# Recognition of a bacterial thioredoxin by a minibinder

The target, thioredoxin from Porphyromonas circumdentaria: MGLLLTGSVLQVSCQNKSKNSKEAVSNQEDVSYIKEIDAAFMKEHIFDYEKNPTQFVYKGNKPAVIDFYANWCGPCRQLAPKLERVINSYNGEIILYKVNVDNNRELAARFAVESIPMVLFIPIGDTPYQTMGNLPEATIKEYIEKILPKKN

The starting minibinder, of 91 residues: QKEYDEEDIIKEIKEYAKQVFEYIKNDFSLIVPPDDDGVYYINVREDDDGELEVKFYSPDDEEIDEEEIEEKDLKKLEKFLEKLLKKKKKK

The predicted pose of the binder on its target:
Amino acid sequence: MGLLLTGSVLQVSCQNKSKNSKEAVSNQEDVSYIKEIDAAFMKEHIFDYEKNPTQFVYKGNKPAVIDFYANWCGPCRQLAPKLERVINSYNGEIILYKVNVDNNRELAARFAVESIPMVLFIPIGDTPYQTMGNLPEATIKEYIEKILPKKN
Amino acid sequence: QKEYDEEDIIKEIKEYAKQVFEYIKNDFSLIVPPDDDGVYYINVREDDDGELEVKFYSPDDEEIDEEEIEEKDLKKLEKFLEKLLKKKKKK
């Protein structure tokens, strides 16, 4: 199990690119901060584990959180709304990526996911934090504050 | 030659799960690799009395009565948990 190191960043938040009635769809902004992903997305936008098999090199330009879960996992279902609420409260400063381990066995193996929920808190330019289990909301906030860029 | 006492293996499994809980400190599920052995995942939660509840599930998301788990699957579960604990205890 490797602790991870960070690098460049990609942001996929979809703020106001459409010429349509974008202002009426604030729910899409919340969905943009929370994304269900697969292996292709991981390699392209977050971390190319094939190019960097021994070291996490983060490709994103904002702090991120990865939630490894399964639909059958009771503790995962209890964690998800807490995590999503906290992420949404940061208004796009942090992206939450969700990985369903049943649909993404390669990713689960690459990250050595054995207990779920497993959550990675990814700062820019530093080692990610790894947690396991249904975290209390206060703990989620504590880790998020650790991965936010310093205001200065 | 005495057959393995399945109750003793189940006790070992639960003891290992308790030790994993001491590291994780939160309710969790364990994914049992691979999913061809009848038990696919294990839920570990702390009940209202502070006792650990360990439940076993099939790939069809159905709870398996622990007394009905085949001995070969029990041995695989025990080995899986033992290996997981060794990883947690290393540095």

The site is formed mainly by target loops around Trp72, Val101, Glu114 to Ile116, and Met132 to Asn134. The binder lays its first strand across them, with backbone hydrogen bonds from its Ser29 and Ile31 to target Ile116 and Glu114, respectively. All structures and outcomes here are computational predictions, and none comes from an assay.

Each candidate is made from, and compared with, the best design so far, called the template. Edits always refer to the binder.

## 1. Ile31→Val/Tyr41→Ala

The binder with Ile31→Val/Tyr41→Ala is predicted to be a far weaker hit than the template. Ile31 originally rests against target Trp72, Val101 and Ile116, and Tyr41, in the binder's second strand, also meets Trp72. With both shortened, no reliable binding arrangement emerges. Lost nonpolar surface is a plausible cause, though neither edit can be singled out.

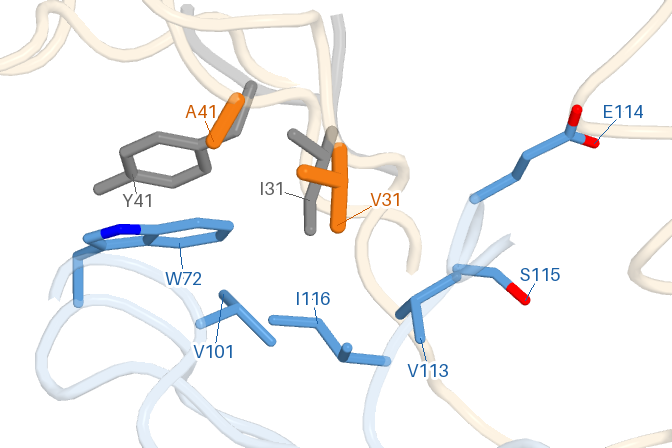
Ile31→Val/Tyr41→Ala near target Trp72, Val101 and Ile116, with old side chains gray, new ones orange and target residues blue. Only one of the repeated predictions is pictured each time, with dashes for its possible hydrogen bonds; a bond that most other predictions lack is treated as absent in the text.

## 2. Asn26→His/Leu30→Gln

If the binder is given Asn26→His/Leu30→Gln, it is expected to bind much worse. Asn26, in the loop before the first strand, hydrogen-bonds to the backbone of target Met132 and lies against Gly133 and Asn134, while binder Leu30 touches target Ser115. The candidate cannot be placed with confidence, and the effects of the two edits cannot be separated.

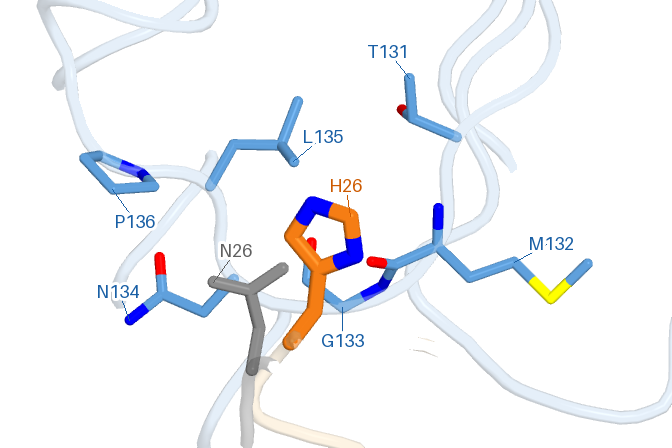
Asn26→His beside target Met132, Gly133 and Asn134, with the candidate laid onto the earlier design's pose.

## 3. Asn26→Asp

Under Asn26→Asp, the predicted interface becomes far weaker, and the position of the binder is uncertain. Aspartate has nearly the shape of asparagine, but carries a negative charge and lacks its hydrogen-bond donor. A neutral amide probably suits this place beside the backbone of target Met132 better.

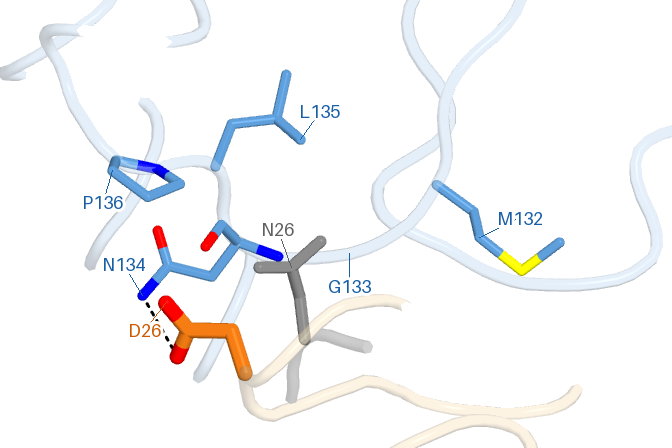
Asn26→Asp beside target Met132 to Pro136.

## 4. Pro33→Arg

The binder with Pro33→Arg is a stronger predicted hit and becomes the template. At this stage neither residue, in the loop after the first strand, holds a persistent contact with the target, but nearby binder Ile31 gains one with target Val113. Removing proline's backbone constraint may let the strand settle differently.

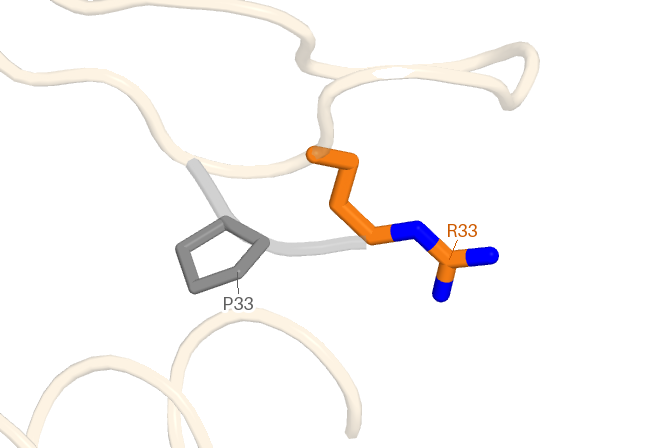
Pro33→Arg, with no target residue close enough to be drawn.

## 5. Ile31→Tyr

Given Ile31→Tyr, the binder is expected to bind the target worse. Tyrosine retains the contact with target Trp72 and the backbone bond to Glu114, reaches Val101 and hydrogen-bonds to Asp102. It gives up isoleucine's packing against target Val113, Glu114 and Ile116, however, and the new polar bond apparently does not repay that loss of fit.

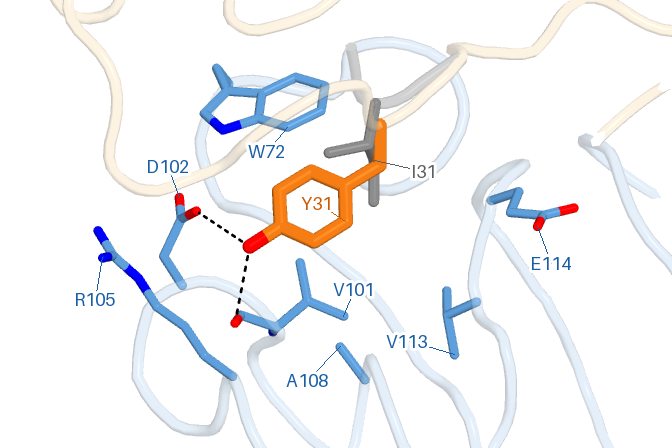
Ile31→Tyr among target Trp72, Val101, Asp102, Val113 and Glu114.

## 6. Tyr41→Trp

Under Tyr41→Trp, the modelled interface becomes weaker. Either ring at this second-strand position leans on target Trp72, and binder Asn26 regains a hydrogen bond to the backbone of target Met132 that the current template lacks. These contacts do not explain the decline.

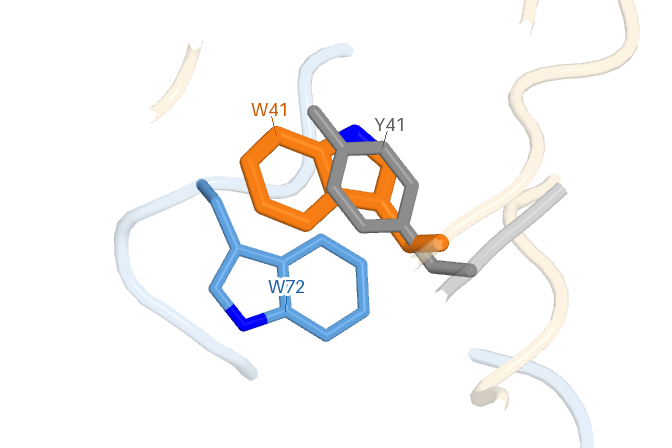
Tyr41→Trp next to target Trp72.

## 7. Asn26→Ile/Asp35→Gln

The binder with Asn26→Ile/Asp35→Gln is computed to be a far weaker hit. In the template, Asn26 lies against target Gly133 and Asn134, and the binder's loop residue Asp35 forms a salt bridge with target Arg105. The candidate yields no dependable complex. Loss of the amide, the charge pair or both could be responsible.

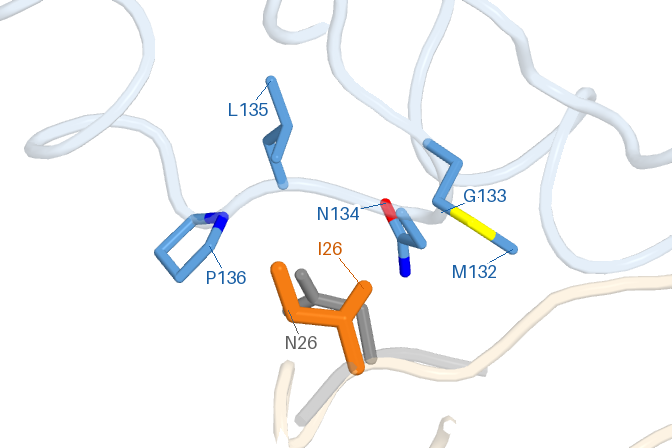
Asn26→Ile beside target Met132 to Pro136.

## 8. Ile31→Phe

If the binder is given Ile31→Phe, it is predicted to bind much worse. The ring still meets target Trp72, Glu114 and Ile116, but loses Val113 and the backbone bond to Glu114. Binder Ser29 and Tyr40 also lose their respective contacts with target Trp72 and Asp102, although binder Leu84 reaches target Met132. As with tyrosine, an aromatic ring seems to fit less well than isoleucine.

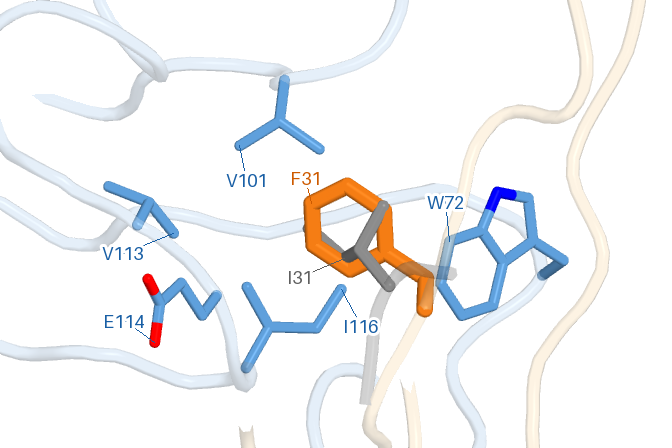
Ile31→Phe among target Trp72, Val101, Val113, Glu114 and Ile116.

## 9. Asn26→Glu/Tyr41→Ala

Under Asn26→Glu/Tyr41→Ala, the interface is predicted to weaken. Glutamate keeps the contacts with target Gly133 and Asn134 and extends to Leu135 and Pro136, while alanine still touches target Trp72. Wider contact thus brings no net benefit. The cost may lie in the added charge, the missing aromatic ring or both.

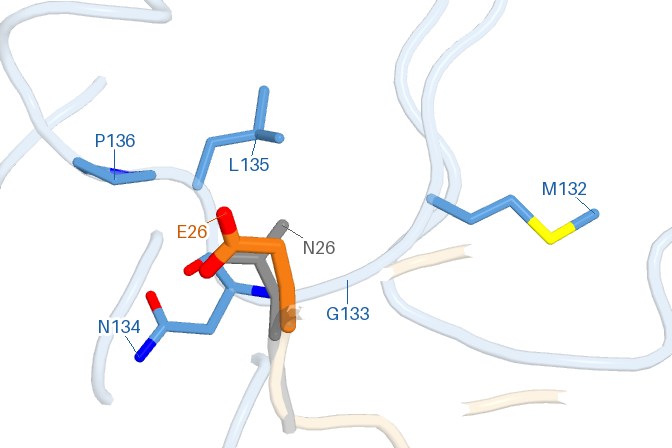
Asn26→Glu beside target Gly133, Asn134, Leu135 and Pro136.

## 10. Val20→Ile/Lys83→Arg

The binder with Val20→Ile/Lys83→Arg is a stronger predicted hit, and both edits enter the template. Position 20, in the first helix, has no lasting target contact before or after. In the second helix, arginine preserves lysine's salt bridge to target Glu114, though not its packing there. Binder Asn26 also recovers its bond to the backbone of target Met132. Subtle repacking within the binder may contribute, but the gain belongs to the pair.

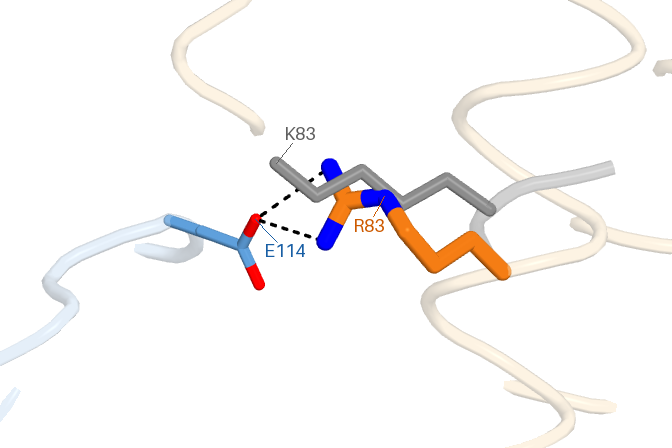
Lys83→Arg beside target Glu114, with the old binder laid onto the new pose.

## 11. Ser29→Thr

Given Ser29→Thr, the binder is expected to bind far worse. Ser29, in the first strand, sits against target Trp72 and Cys73. Threonine keeps Trp72 and the backbone bond to target Ile116 but loses Cys73. Binder Ile31 and Tyr40 both part from target Trp72, and Ile31 also from Val113, while binder Tyr41 gains a hydrogen bond to target Asp102 and binder Asp61 meets Trp72. The extra methyl group appears to disturb a close fit.

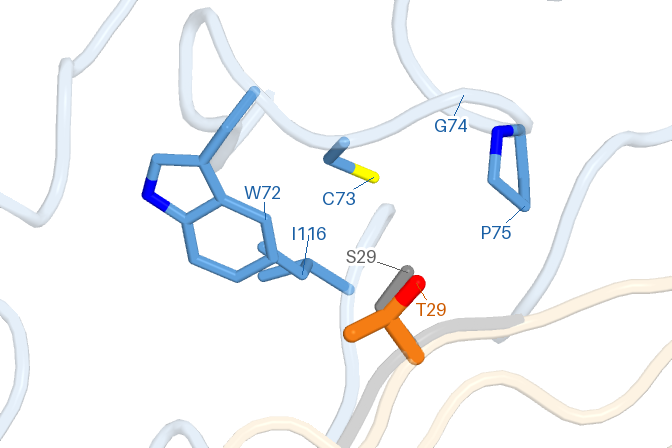
Ser29→Thr against target Trp72, Cys73, Pro75 and Ile116.

## 12. Phe28→Ala

Under Phe28→Ala, the computed interface becomes much weaker. Both side chains, in the first strand, only graze the target around Pro75, Ile116 and Gly133. Yet binder Ile31 loses target Val113, and binder Tyr40 loses target Trp72 and Asp102, as binder Asp61 picks up Trp72. The phenylalanine may support the binder's shape and so position other residues.

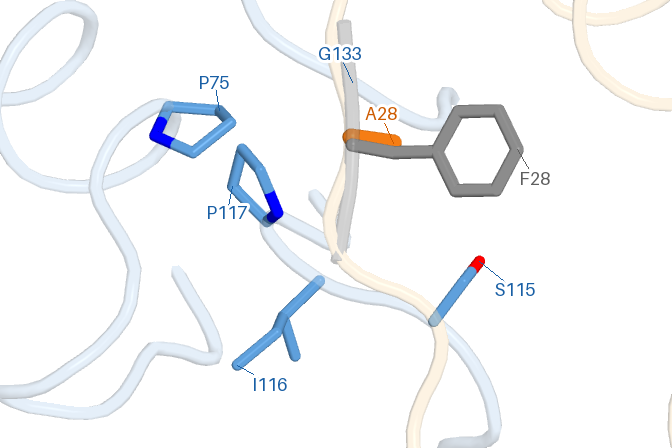
Phe28→Ala near target Pro75, Ile116, Pro117 and Gly133.

## 13. Ser29→Met

The binder with Ser29→Met is predicted to be a far weaker hit. Methionine keeps target Cys73 and the backbone bond to Ile116, but exchanges Trp72 for Pro75. Binder Ile31 loses target Val101 and Val113, and binder Tyr40 loses target Trp72. Binder Asp61 gains Trp72 and a salt bridge to target Arg77, evidently too little to compensate. Added bulk at position 29 again seems to unsettle its neighbours.

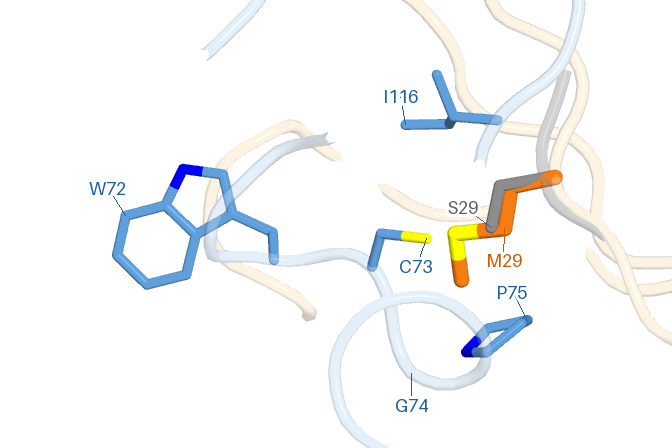
Ser29→Met against target Trp72, Cys73, Pro75 and Ile116.

## 14. Ile24→Ala/Arg83→Met

If the binder is given Ile24→Ala/Arg83→Met, it is expected to bind much worse. Position 24, in the first helix, still touches target Met132, but with a smaller side chain. Methionine at 83 forfeits the salt bridge to target Glu114 and finds no stable partner on the target, and binder Ile31 loses target Val101. Reduced packing and lost charge pairing may both contribute.

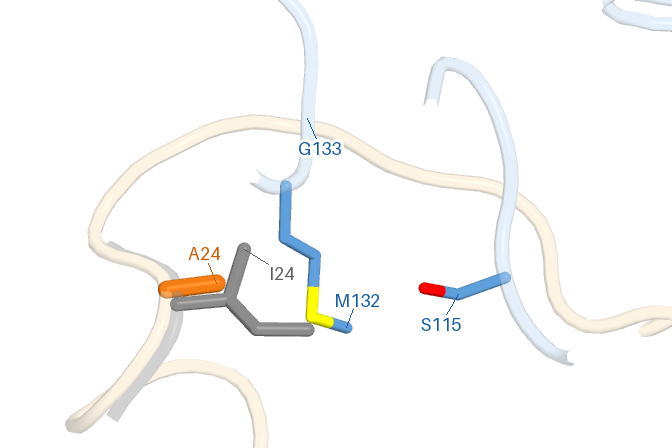
Ile24→Ala near target Ser115, Met132 and Gly133.

## 15. Lys91→Gln

Under Lys91→Gln, the predicted interface becomes stronger, and this candidate is the new template. The edit removes a positive charge from the binder's last residue. Neither side chain engages the target consistently, so the contacts leave the gain unexplained.

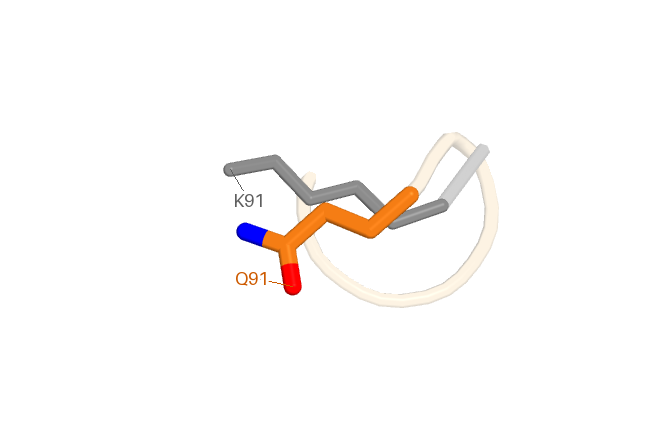
Lys91→Gln, with no target residue near enough to be drawn.

## 16. Ser29→Thr/Ile31→Tyr

The binder with Ser29→Thr/Ile31→Tyr is a far weaker predicted hit. In the template these strand residues bond to the backbone of target Ile116 and Glu114, and both touch Trp72. With both enlarged, no trustworthy bound arrangement is found, consistent with the cost of each edit alone on earlier templates.

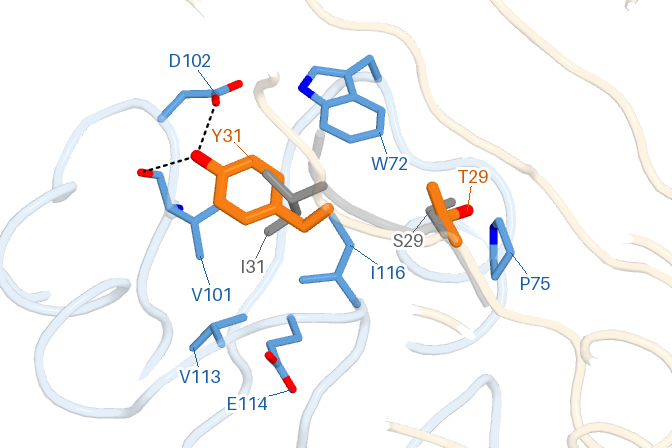
Ser29→Thr/Ile31→Tyr among target Trp72, Val101, Asp102, Glu114 and Ile116.

## 17. Ser29→Thr

Given Ser29→Thr alone, the template that now carries Gln91 is expected to bind far worse. Threonine keeps target Trp72 and the backbone bond, and now presses against target Ile116, but again loses Cys73. Binder Ile31 loses its packing with target Val113 and Glu114, and binder Asn26 with target Leu135. New contacts from binder Tyr41, Asp61 and Phe80, to target Asp102, Trp72 and Glu114 respectively, do not offset what again looks like a poorly seated strand.

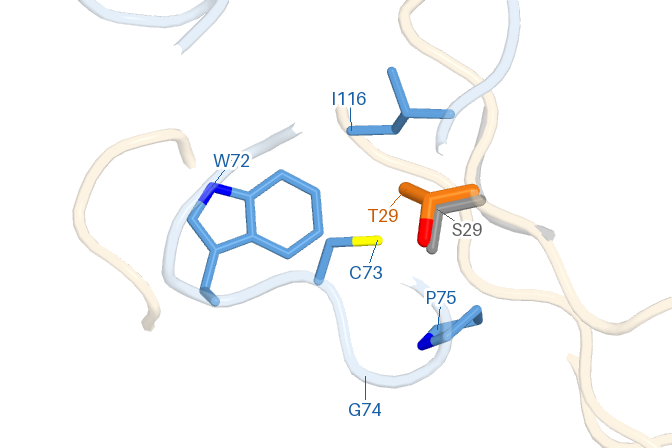
Ser29→Thr beside target Trp72, Cys73, Pro75 and Ile116.

## The final design

The best design is candidate 15, which carries Val20→Ile/Pro33→Arg/Lys83→Arg/Lys91→Gln. It is predicted to bind far better than the starting design, and its interface is modelled with confidence.

Its sequence: QKEYDEEDIIKEIKEYAKQIFEYIKNDFSLIVRPDDDGVYYINVREDDDGELEVKFYSPDDEEIDEEEIEEKDLKKLEKFLERLLKKKKKQ

In this model binder Arg33, which had no persistent contact when introduced, lies against target Val101, hydrogen-bonds to its backbone and forms a salt bridge with Asp102. It also rests against target Arg105, despite their like charges.

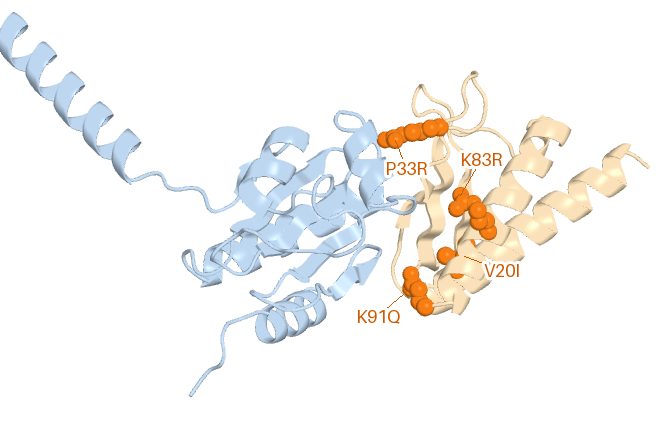
The final complex, with the target pale blue, the binder pale orange and side chains that differ from the start as orange spheres.

## What this target asks of a binder

The predictions favor a strand bonded to the backbone of target Glu114 and Ile116, with closely sized side chains. Binder position 29 does best with a small serine against target Trp72 and Cys73, where threonine and methionine are very costly. Position 31 prefers isoleucine to an aromatic ring in the nonpolar patch of target Trp72, Val101, Val113 and Ile116. Binder Phe28 is worth keeping despite its slight contact.

Around the strand, the models favor neutral asparagine at 26, beside the backbone of target Met132, and disfavor aspartate there. Binder Tyr40 and Tyr41 both meet target Trp72, and enlarging the latter to tryptophan is unfavorable. Arginine is preferred to proline at 33, near target Asp102. The best design also keeps Ile24 against target Met132 and the positive Arg83 and Lys87 beside target Glu114, although positions 24 and 83 are tested only in paired edits and 87 not at all. Throughout, the predictions give little reward to new contacts that come at the expense of the strand's fit.